# Mutations in a nanobody designed against Gp11

Target, Gp11: MTEADLYPHLAHLAGGQVYPYVAPLLDGRPSVALPWVVFSLISSVSADVMGGQAESSVSVQIDVYAGTVTQARQIRQDAREAIMLLAPGSVSEMQDYIPENRCYRATLEFQVTV

Starting nanobody, numbered sequentially along its chain: QVQLVESGGGSVQAGGSLRLSCAASGRTSSLLVLAWFRQAPGKERENVAVIIRNGAFTYYAESVKGRFTISRDNAKNTVYLQMNSLKPEDTAVYYCAAAPRSVAAISFASQYAYWGQGTQVTVSS

Predicted structure:
């Protein structure tokens, strides 16, 4: 599973402001307005299965950045619904506030077996 | 729990080179963003370079662009900073930093969860 496999499922979120790993930057700071979404492929694990072919699992993290916690949570819920076709496992959610950017972050983490 | 340990600092004359290493230990499999920061005496800590996922994205402060290279060896859980064409203004304590999640502003120190103790780099004229 690659970034190109995941992006089409998410491309509609946050008005189309969906980026791999980090939003566009100017001088190390985001150059786009809230809200935006970042997705990251954190790890890839292969395991042998019966029949000799390896089964891979990929850990995916989706971070929603928004001006209110309500908007951040809503976009994360939209993301969760959008990835249901990937049969995600080990789903977890968390949220926090980033004082320097005066924004909320809502995170969705899950695994996909390929 | 992640521990970061820097090494490779030292003294060098202007125009010289040094290679810093940052060894990560503990639960390192989820570290997403790795960075080098530096702090010169009397100045605030500033970002030097950032690497995300084996070089899928790299960033350099303008003052080091073209002279410094950040790289990562995931098999060794180590990030490197190759510093070439060193100048006296590069004299600082260099810190390794890491975050397990994406960051909104990669240059902001407060967005990194894990920090090393630092290694001194001194560049004499």
């Amino acid at each position: 599973m690659t970034e190109a496999d995941l992006y089409p499922h998410l491309a509609h979120l946050a008005g189309g402001q969906v980026y791999p790993y980090v939003a566009p930057l100017l001088d190390g700071r985001p150059s786009v307005a809230l809200p935006w979404v970042v997705f990251s492929l954190i790890s890839s694990v292969s395991a042998d299965v019966m029949g000799g072919q390896a089964e891979s699992s990929v850990s995916v993290q989706i971070d929603v950045y928004a001006g209110t916690v309500t908007q951040a949570r809503q976009i994360r819920q939209d993301a969760r619904e959008a990835i249901m076709l990937l049969a995600p496992g080990s789903v977890s959610e968390m949220q926090d506030y980033i004082p320097e950017n005066r924004c909320y972050r809502a995170t969705l983490e899950f695994q996909v077996t390929v | 729990q992640v521990q970061l340990v820097e090494s490779g600092g030292g003294s060098v004359q202007a125009g010289g080179s040094l290679r810093l290493s940052c060894a990560a230990s503990g639960r390192t499999s989820s570290l997403l963003v790795l960075a080098w920061f530096r702090q010169a005496p009397g100045k605030e800590r500033e970002n030097v370079a950032v690497i995300i996922r084996n070089g899928a994205f790299t960033y350099y402060a303008e003052s080091v662009k073209g002279r410094f290279t950040i790289s990562r060896d995931n098999a060794k859980n180590t990030v490197y900073l190759q510093m070439n064409s060193l100048k006296p203004e590069d004299t600082a304590v260099y810190y390794c930093a890491a975050a397990p999640r994406s960051v909104a502003a990669i240059s902001f120190a407060s967005q990194y969860a894990y920090w090393g103790q630092g290694t001194q780099v001194t560049v004499s004229s």

All structures and effects described here were predicted by computation and judged at the binding interface; none was measured.

## Step 1: Pro100 to Asn

Changing Pro100 to Asn in the nanobody's CDR3 was predicted to leave binding about the same. Proline only grazed the target's Gln61, and asparagine did likewise, its amide finding no steady partner. The starting sequence remained the working design.

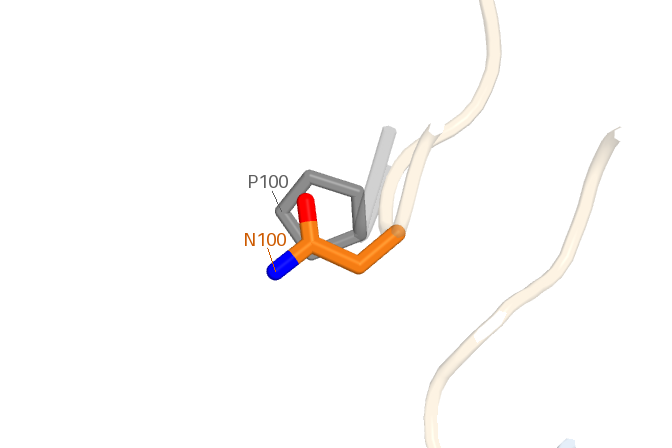
Pro100 to Asn, with the old side chain gray and the new one orange; target residues, blue in the close-ups, are too distant to appear here. Only one of the repeated predictions is pictured each time, with dashes for its possible hydrogen bonds; some don't hold up in repeat predictions, and the text doesn't count them.

## Step 2: Phe57 to Leu and Ser102 to Phe

Together, Phe57 to Leu in CDR2 and Ser102 to Phe in CDR3 were predicted to weaken binding greatly, and were discarded. Phe57 had rested against the target's Val22 and Leu25, while Ser102 had hydrogen-bonded to its Asp63, Tyr65 and Arg105. The mutant could not be placed reliably. A smaller hydrophobic contact or a bulky ring in a polar site could each have been responsible.

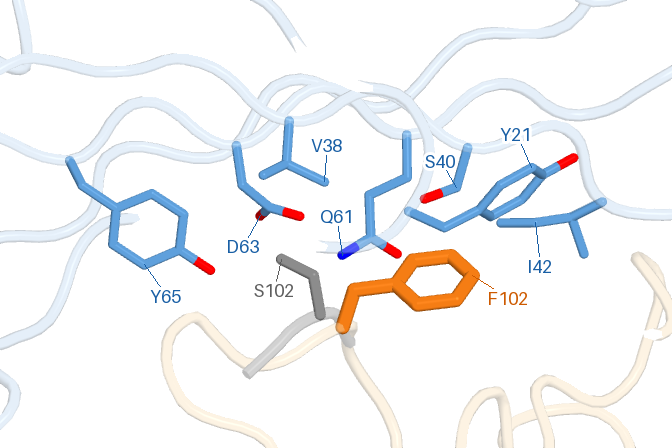
Ser102 to Phe, with target residues including Val38, Ser40, Asp63 and Tyr65.

## Step 3: Ser30 to Trp and Ala104 to Ile

Ser30 to Trp in CDR1, combined with Ala104 to Ile in CDR3, was expected to hurt and was not kept. Both residues at position 30 merely brushed the target's Ile42. Alanine had leaned on the target's Tyr65, and isoleucine reached further, to neighbors including Pro30, Trp36 and Ile98. However, the nanobody's Tyr59, Ile106 and Ser107 lost contacts with the target's Gly28, suggesting that added bulk shifted the binder against that loop.

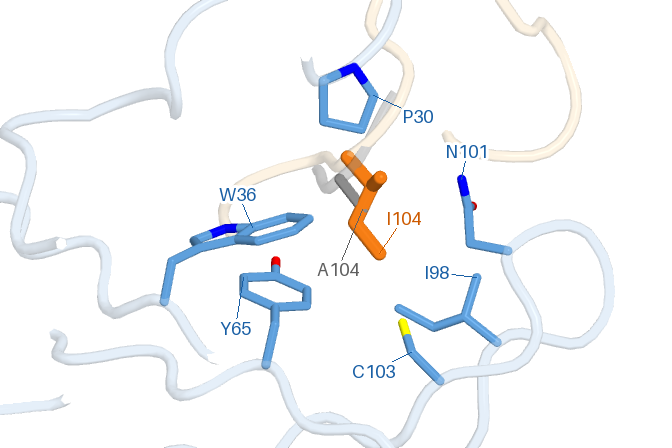
Ala104 to Ile, with the target's Pro30, Trp36, Tyr65, Ile98, Asn101 and Cys103.

## Step 4: Arg101 to Asn and Phe108 to Arg

The CDR3 mutations Arg101 to Asn and Phe108 to Arg were predicted to destabilize the complex severely, so both were dropped. Arg101 had lain across the target's strands, forming a salt bridge with Asp96 and a hydrogen bond with Thr107. Phe108 had touched the target's Arg29 and Glu100. No dependable binding arrangement emerged. Asparagine lacks arginine's reach and charge, a plausible cause, though the new charge at position 108 may have contributed.

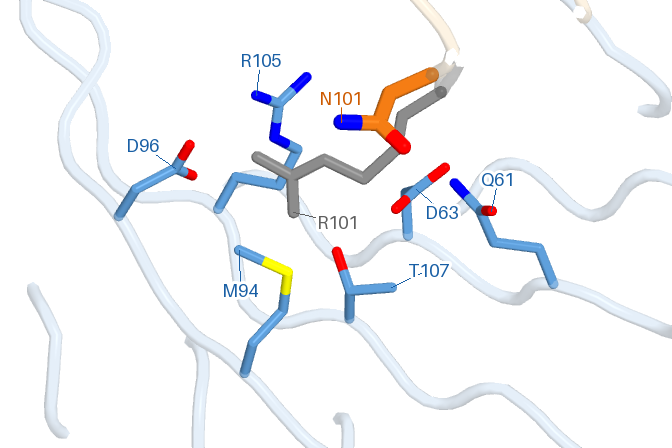
Arg101 to Asn, with target residues including Met94, Asp96, Arg105 and Thr107.

## Step 5: Ser102 to Pro

On its own, Ser102 to Pro was predicted to impair binding, and serine stayed. Its side chain had hydrogen-bonded to the target's Asp63 and Tyr65, and its backbone to Tyr65 and Arg105. Proline, which has neither a hydroxyl nor a backbone NH, made only faint contacts. The nanobody's Arg101 gained a salt bridge to the target's Asp63, but this apparently could not replace the lost network.

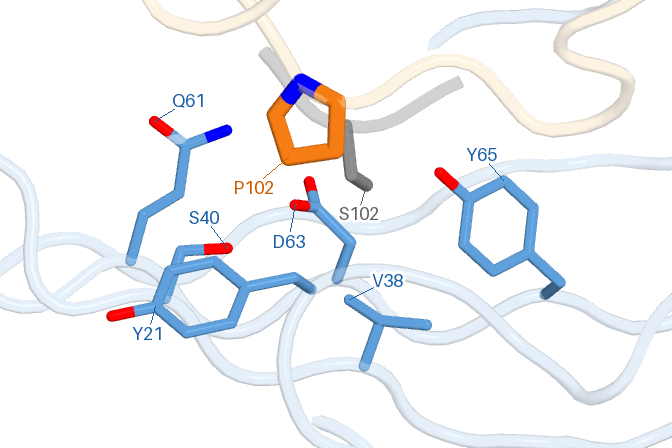
Ser102 to Pro, with target residues including Ser40, Gln61, Asp63 and Tyr65.

## Step 6: Ser102 to Arg and Ala104 to Gly

Pairing Ser102 to Arg with Ala104 to Gly was expected to hurt badly, and the pair was set aside. The nanobody bound in a different orientation. Arg102 touched the target's Met94 and formed a salt bridge with Asp96, near the like-charged Arg105, while Gly104 only skimmed the surface where alanine had met Tyr65. The new salt bridge seemed a poor exchange for serine's hydrogen bonds and the original fit.

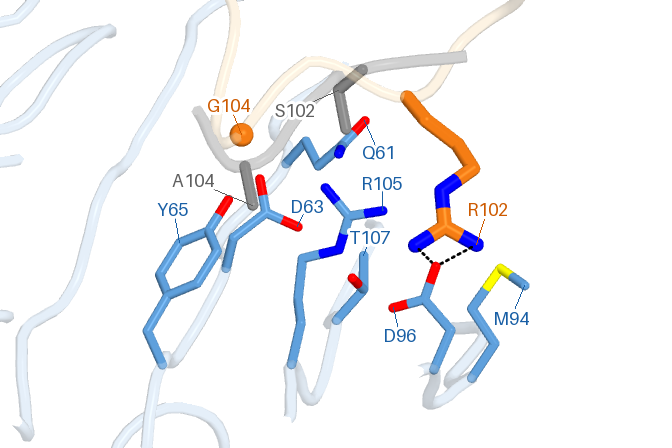
Ser102 to Arg and Ala104 to Gly, with the old binder laid onto the new pose and target residues including Asp63, Tyr65, Met94 and Asp96.

## Step 7: Ala105 to Thr and Ser110 to Asn

Ala105 to Thr and Ser110 to Asn, both in CDR3, were predicted to strengthen binding and entered the working design. Threonine kept alanine's contact with the target's Arg29, reached Pro30 and added a hydrogen bond to Asn101. Its methyl and hydroxyl probably suited this partly polar surface. Asn110 preserved serine's hydrogen bond to the target's Glu100, and the nanobody's Arg101 gained a salt bridge to Asp63. Neither mutation was tested alone.

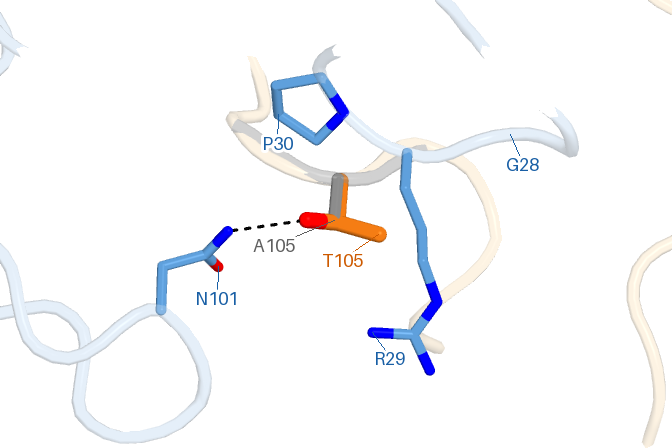
Ala105 to Thr, with the target's Gly28, Arg29, Pro30 and Asn101.

## Step 8: Arg101 to Asp and Asn110 to Gly

With Arg101 to Asp and Asn110 to Gly, binding was predicted to weaken sharply, and neither was retained. Arginine had formed salt bridges with the target's Asp63 and Asp96, whereas aspartate hardly reached even Gln61. Gly110 gave up the hydrogen bond to the target's Glu100. A short acid facing an acidic patch was a likely liability, and new polar contacts from the nanobody's Arg53 and Gln111 apparently did not compensate.

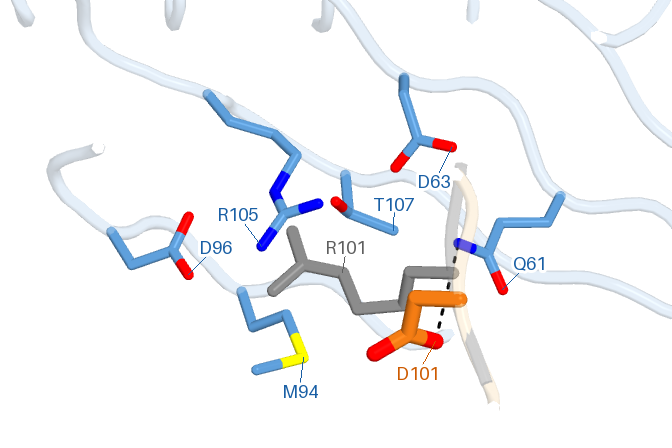
Arg101 to Asp, with target residues including Gln61, Asp63, Asp96 and Arg105.

## Step 9: Leu32 to Phe and Ser102 to Ile

Leu32 to Phe in CDR1, made alongside Ser102 to Ile, was predicted to destabilize the complex, leaving the working design unchanged. Phenylalanine kept leucine's contact with the target's Tyr21 and exchanged Ser40 for Ile42. Ile102 also met Tyr21 but made none of serine's hydrogen bonds. Next door, Arg101 lost its polar links to the target's Asp63 and Thr107, so the disturbance appeared to spread along CDR3.

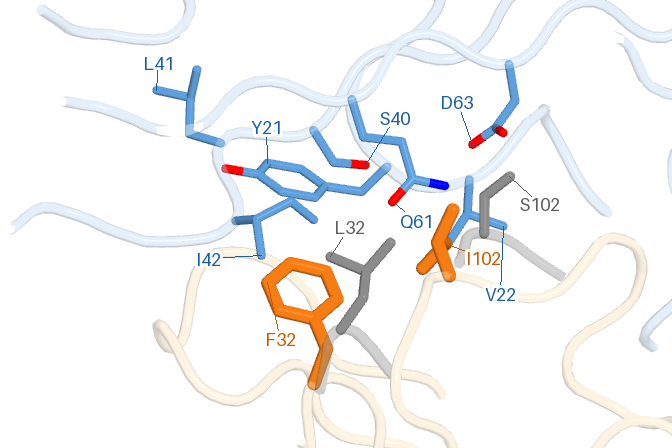
Ser102 to Ile and Leu32 to Phe, with target residues including Tyr21, Ser40, Ile42 and Asp63.

## Step 10: Val103 to Ala

The CDR3 mutation Val103 to Ala was predicted to impair binding severely and was rejected. Valine had been only in marginal contact with the target's Val22 and Tyr65, yet the alanine variant had no trustworthy modelled position. The contacts did not explain this. Valine may have supported the shape of CDR3, positioning its neighbors.

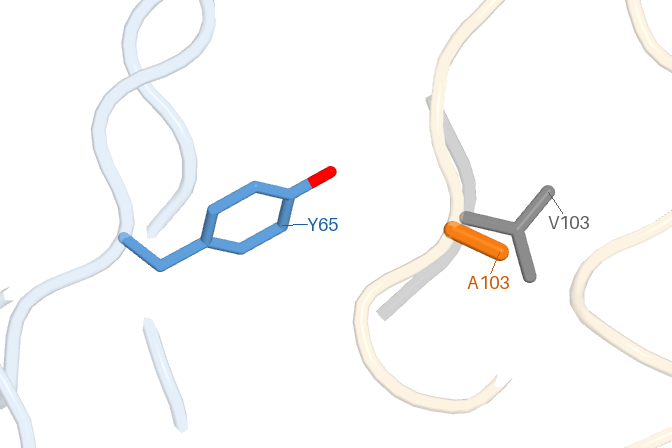
Val103 to Ala, with the target's Tyr65.

## Step 11: Ser102 to Ala and Thr105 to Asp

Ser102 to Ala with Thr105 to Asp was expected to hurt, and was not carried forward. Alanine retained only the backbone hydrogen bond to the target's Arg105. Asp105 stayed against the target's Arg29 and Pro30 and formed a salt bridge with Arg29, but lost threonine's bond to Asn101. Since even alanine failed to preserve the network at position 102, serine's hydroxyl probably mattered as well as its size.

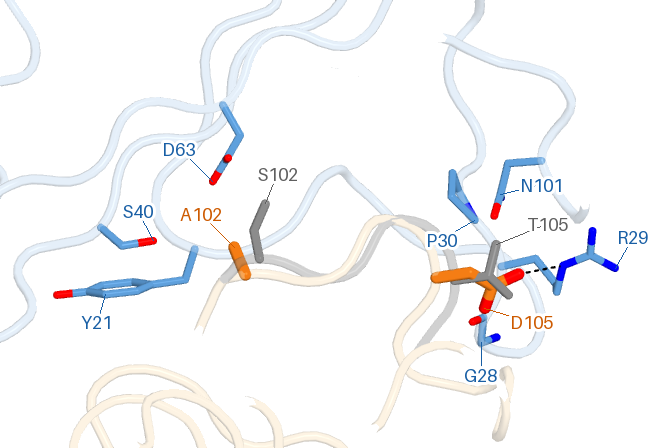
Ser102 to Ala and Thr105 to Asp, with target residues including Arg29, Pro30, Asp63 and Asn101.

## Step 12: Ile106 to Val

Shortening Ile106 to Val in CDR3 was predicted to make little difference, and isoleucine remained. Both side chains nestled against the target's Leu25 and Gly28, and the valine variant also showed a hydrogen bond between its backbone and that of Gly28. Either branched hydrophobic residue seemed adequate for this loop.

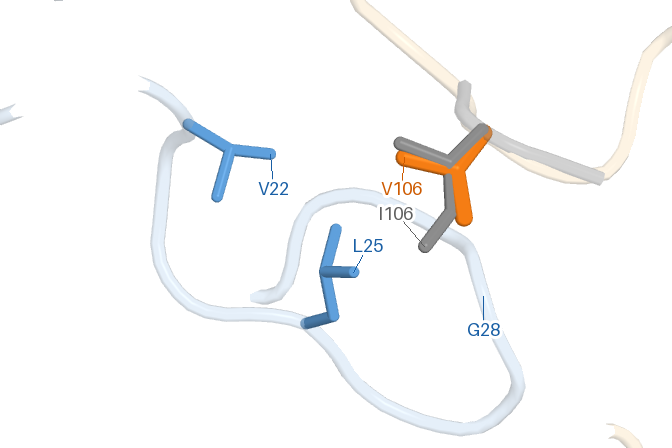
Ile106 to Val, with the target's Val22, Leu25 and Gly28.

## Step 13: Phe57 to Asp and Arg101 to Ile

Binding was predicted to weaken when Phe57 to Asp was combined with Arg101 to Ile, so the working design stood. Aspartate lost the ring's hold on the target's hydrophobic Val22 and Leu25, and the nanobody's nearby Ala56 and Tyr59 lost contacts too. Ile101 still touched the target's Gln61 and Arg105 but could form no salt bridges. Both positions had probably received chemistry unsuited to their surroundings.

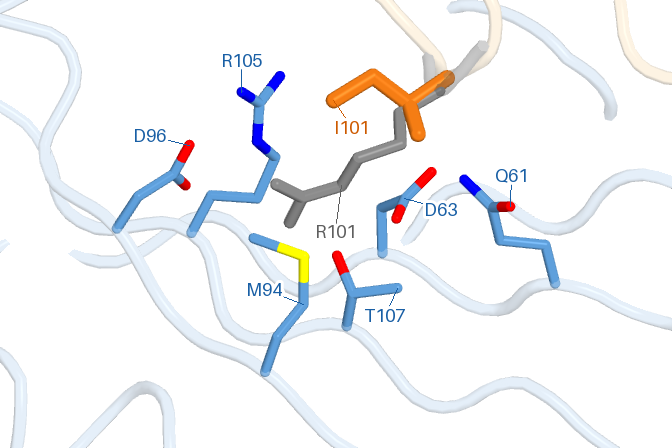
Arg101 to Ile, with target residues including Gln61, Asp63, Asp96 and Arg105.

## Step 14: Arg53 to Trp and Ser107 to Thr

Arg53 to Trp in CDR2 and Ser107 to Thr in CDR3 were together predicted to improve binding, and this variant became the working design. Tryptophan took over arginine's contact with the target's Ile42, plausibly offering a better nonpolar partner. Threonine settled against the target's Gly28, which serine by then only grazed. The nanobody's Asn54 also gained a hydrogen bond to the target's Tyr21. The benefit could not be assigned to either mutation.

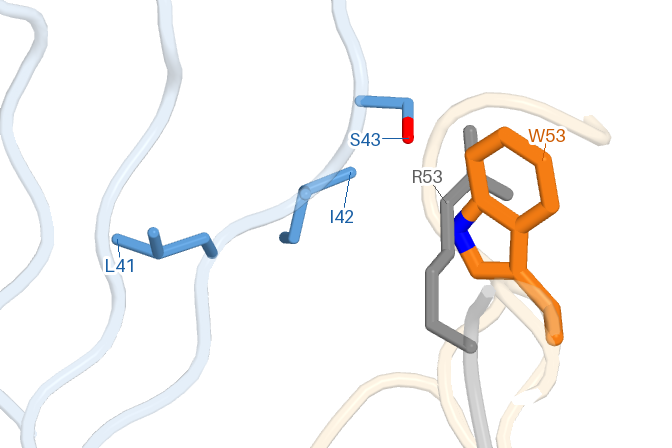
Arg53 to Trp, with the target's Leu41, Ile42 and Ser43.

## Step 15: Tyr59 to Gln and Arg101 to Phe

Tyr59 to Gln in CDR2, together with Arg101 to Phe, was expected to hurt greatly and was discarded. Tyrosine had lain against the target's Leu25 and Gly28 and hydrogen-bonded to the Gly28 backbone. Phenylalanine could not reproduce arginine's polar links to the target's Asp96 and Thr107. No reliable complex was obtained, perhaps because separate anchors were removed at once.

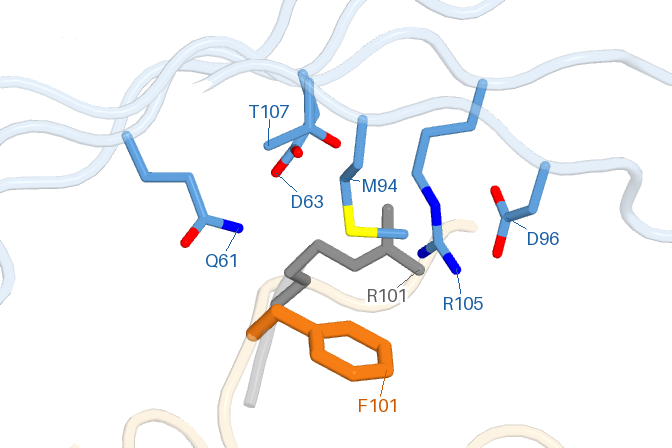
Arg101 to Phe, with target residues including Met94, Asp96, Arg105 and Thr107.

## Step 16: Phe108 to Gly

Phe108 to Gly was predicted to stabilize the complex and was adopted. The ring had pressed against the target's Glu100, which glycine scarcely touched. In its absence, the nanobody's Thr105 came into contact with Glu100 and Gln111 hydrogen-bonded to it. Removing a nonpolar ring beside a charged residue may have let better-suited neighbors approach, although glycine's flexibility could also have helped.

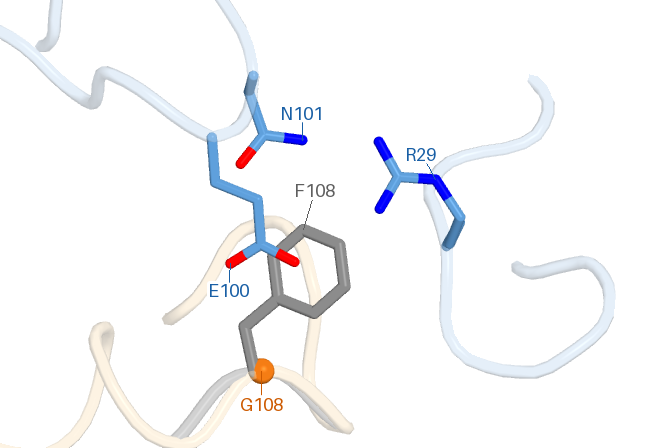
Phe108 to Gly, with the target's Arg29, Glu100 and Asn101.

## Step 17: Ser30 to Ala and Ala56 to Ser

Ser30 to Ala in CDR1 and Ala56 to Ser in CDR2 were predicted to have no appreciable effect, and were not adopted. Position 30 made no lasting target contact with either residue. Ser56 loosened alanine's contact with the target's Tyr21, while the nanobody's Trp53 and Tyr59 picked up contacts with the target's Ile42 and Asp27. These small shifts may have cancelled out.

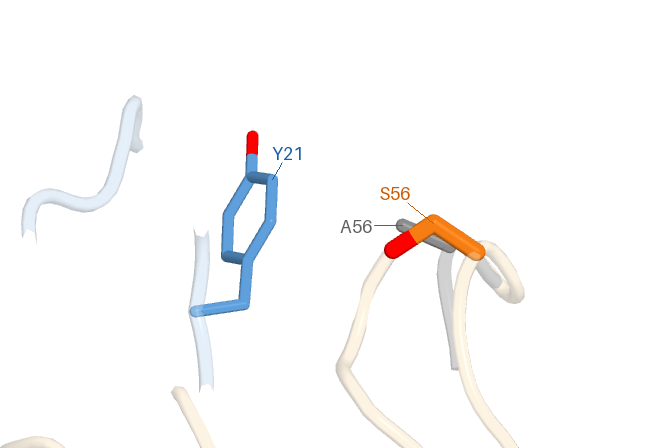
Ala56 to Ser, with the target's Tyr21.

## The final design

The best design was the working design from step 16, carrying Arg53 to Trp, Ala105 to Thr, Ser107 to Thr, Phe108 to Gly and Ser110 to Asn. It was predicted to bind far more strongly than the starting nanobody, with a confidently modelled interface.

Final sequence: QVQLVESGGGSVQAGGSLRLSCAASGRTSSLLVLAWFRQAPGKERENVAVIIWNGAFTYYAESVKGRFTISRDNAKNTVYLQMNSLKPEDTAVYYCAAAPRSVATITGANQYAYWGQGTQVTVSS

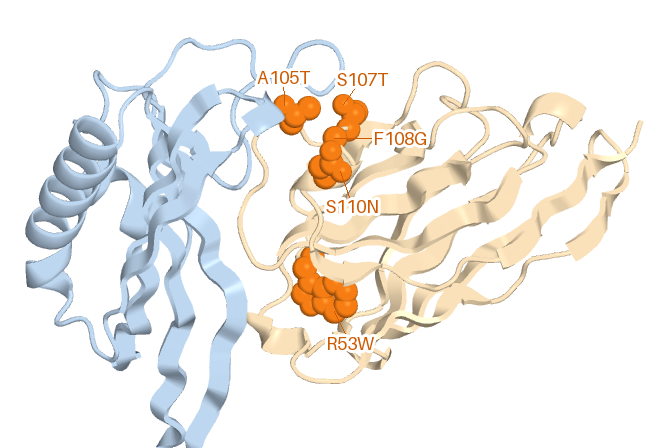
The whole final complex, with the target pale blue, the binder pale orange and the side chains that differ from the start as orange spheres.

## What Gp11 wants from a binder

Against the target's strands, the predictions favored a long, positive side chain at nanobody position 101, reaching Asp96 and Thr107, and a small hydroxyl at 102, bonding to Asp63 and Tyr65. Every variant that replaced Arg101 or Ser102 fared worse, though only Ser102 to Pro was tested alone. They also favored keeping Val103, despite its slight contacts, and probably a small alanine at 104.

Along the target's loop from Tyr21 to Gly28, the preferred designs kept aromatic rings at nanobody positions 57 and 59 and a branched hydrophobic residue at 106. Near the target's Glu100 and Asn101, they had polar partners in Thr105 and Gln111, with glycine at 108. Trp53, Thr107 and Asn110 were supported only as members of pairs, and made no steady target contact in the final model.

The predictions argued against an acid at nanobody position 101, bulk or proline at 102, and phenylalanine at 108. New salt bridges and wider contacts tended not to pay when they came at the cost of established hydrogen bonds.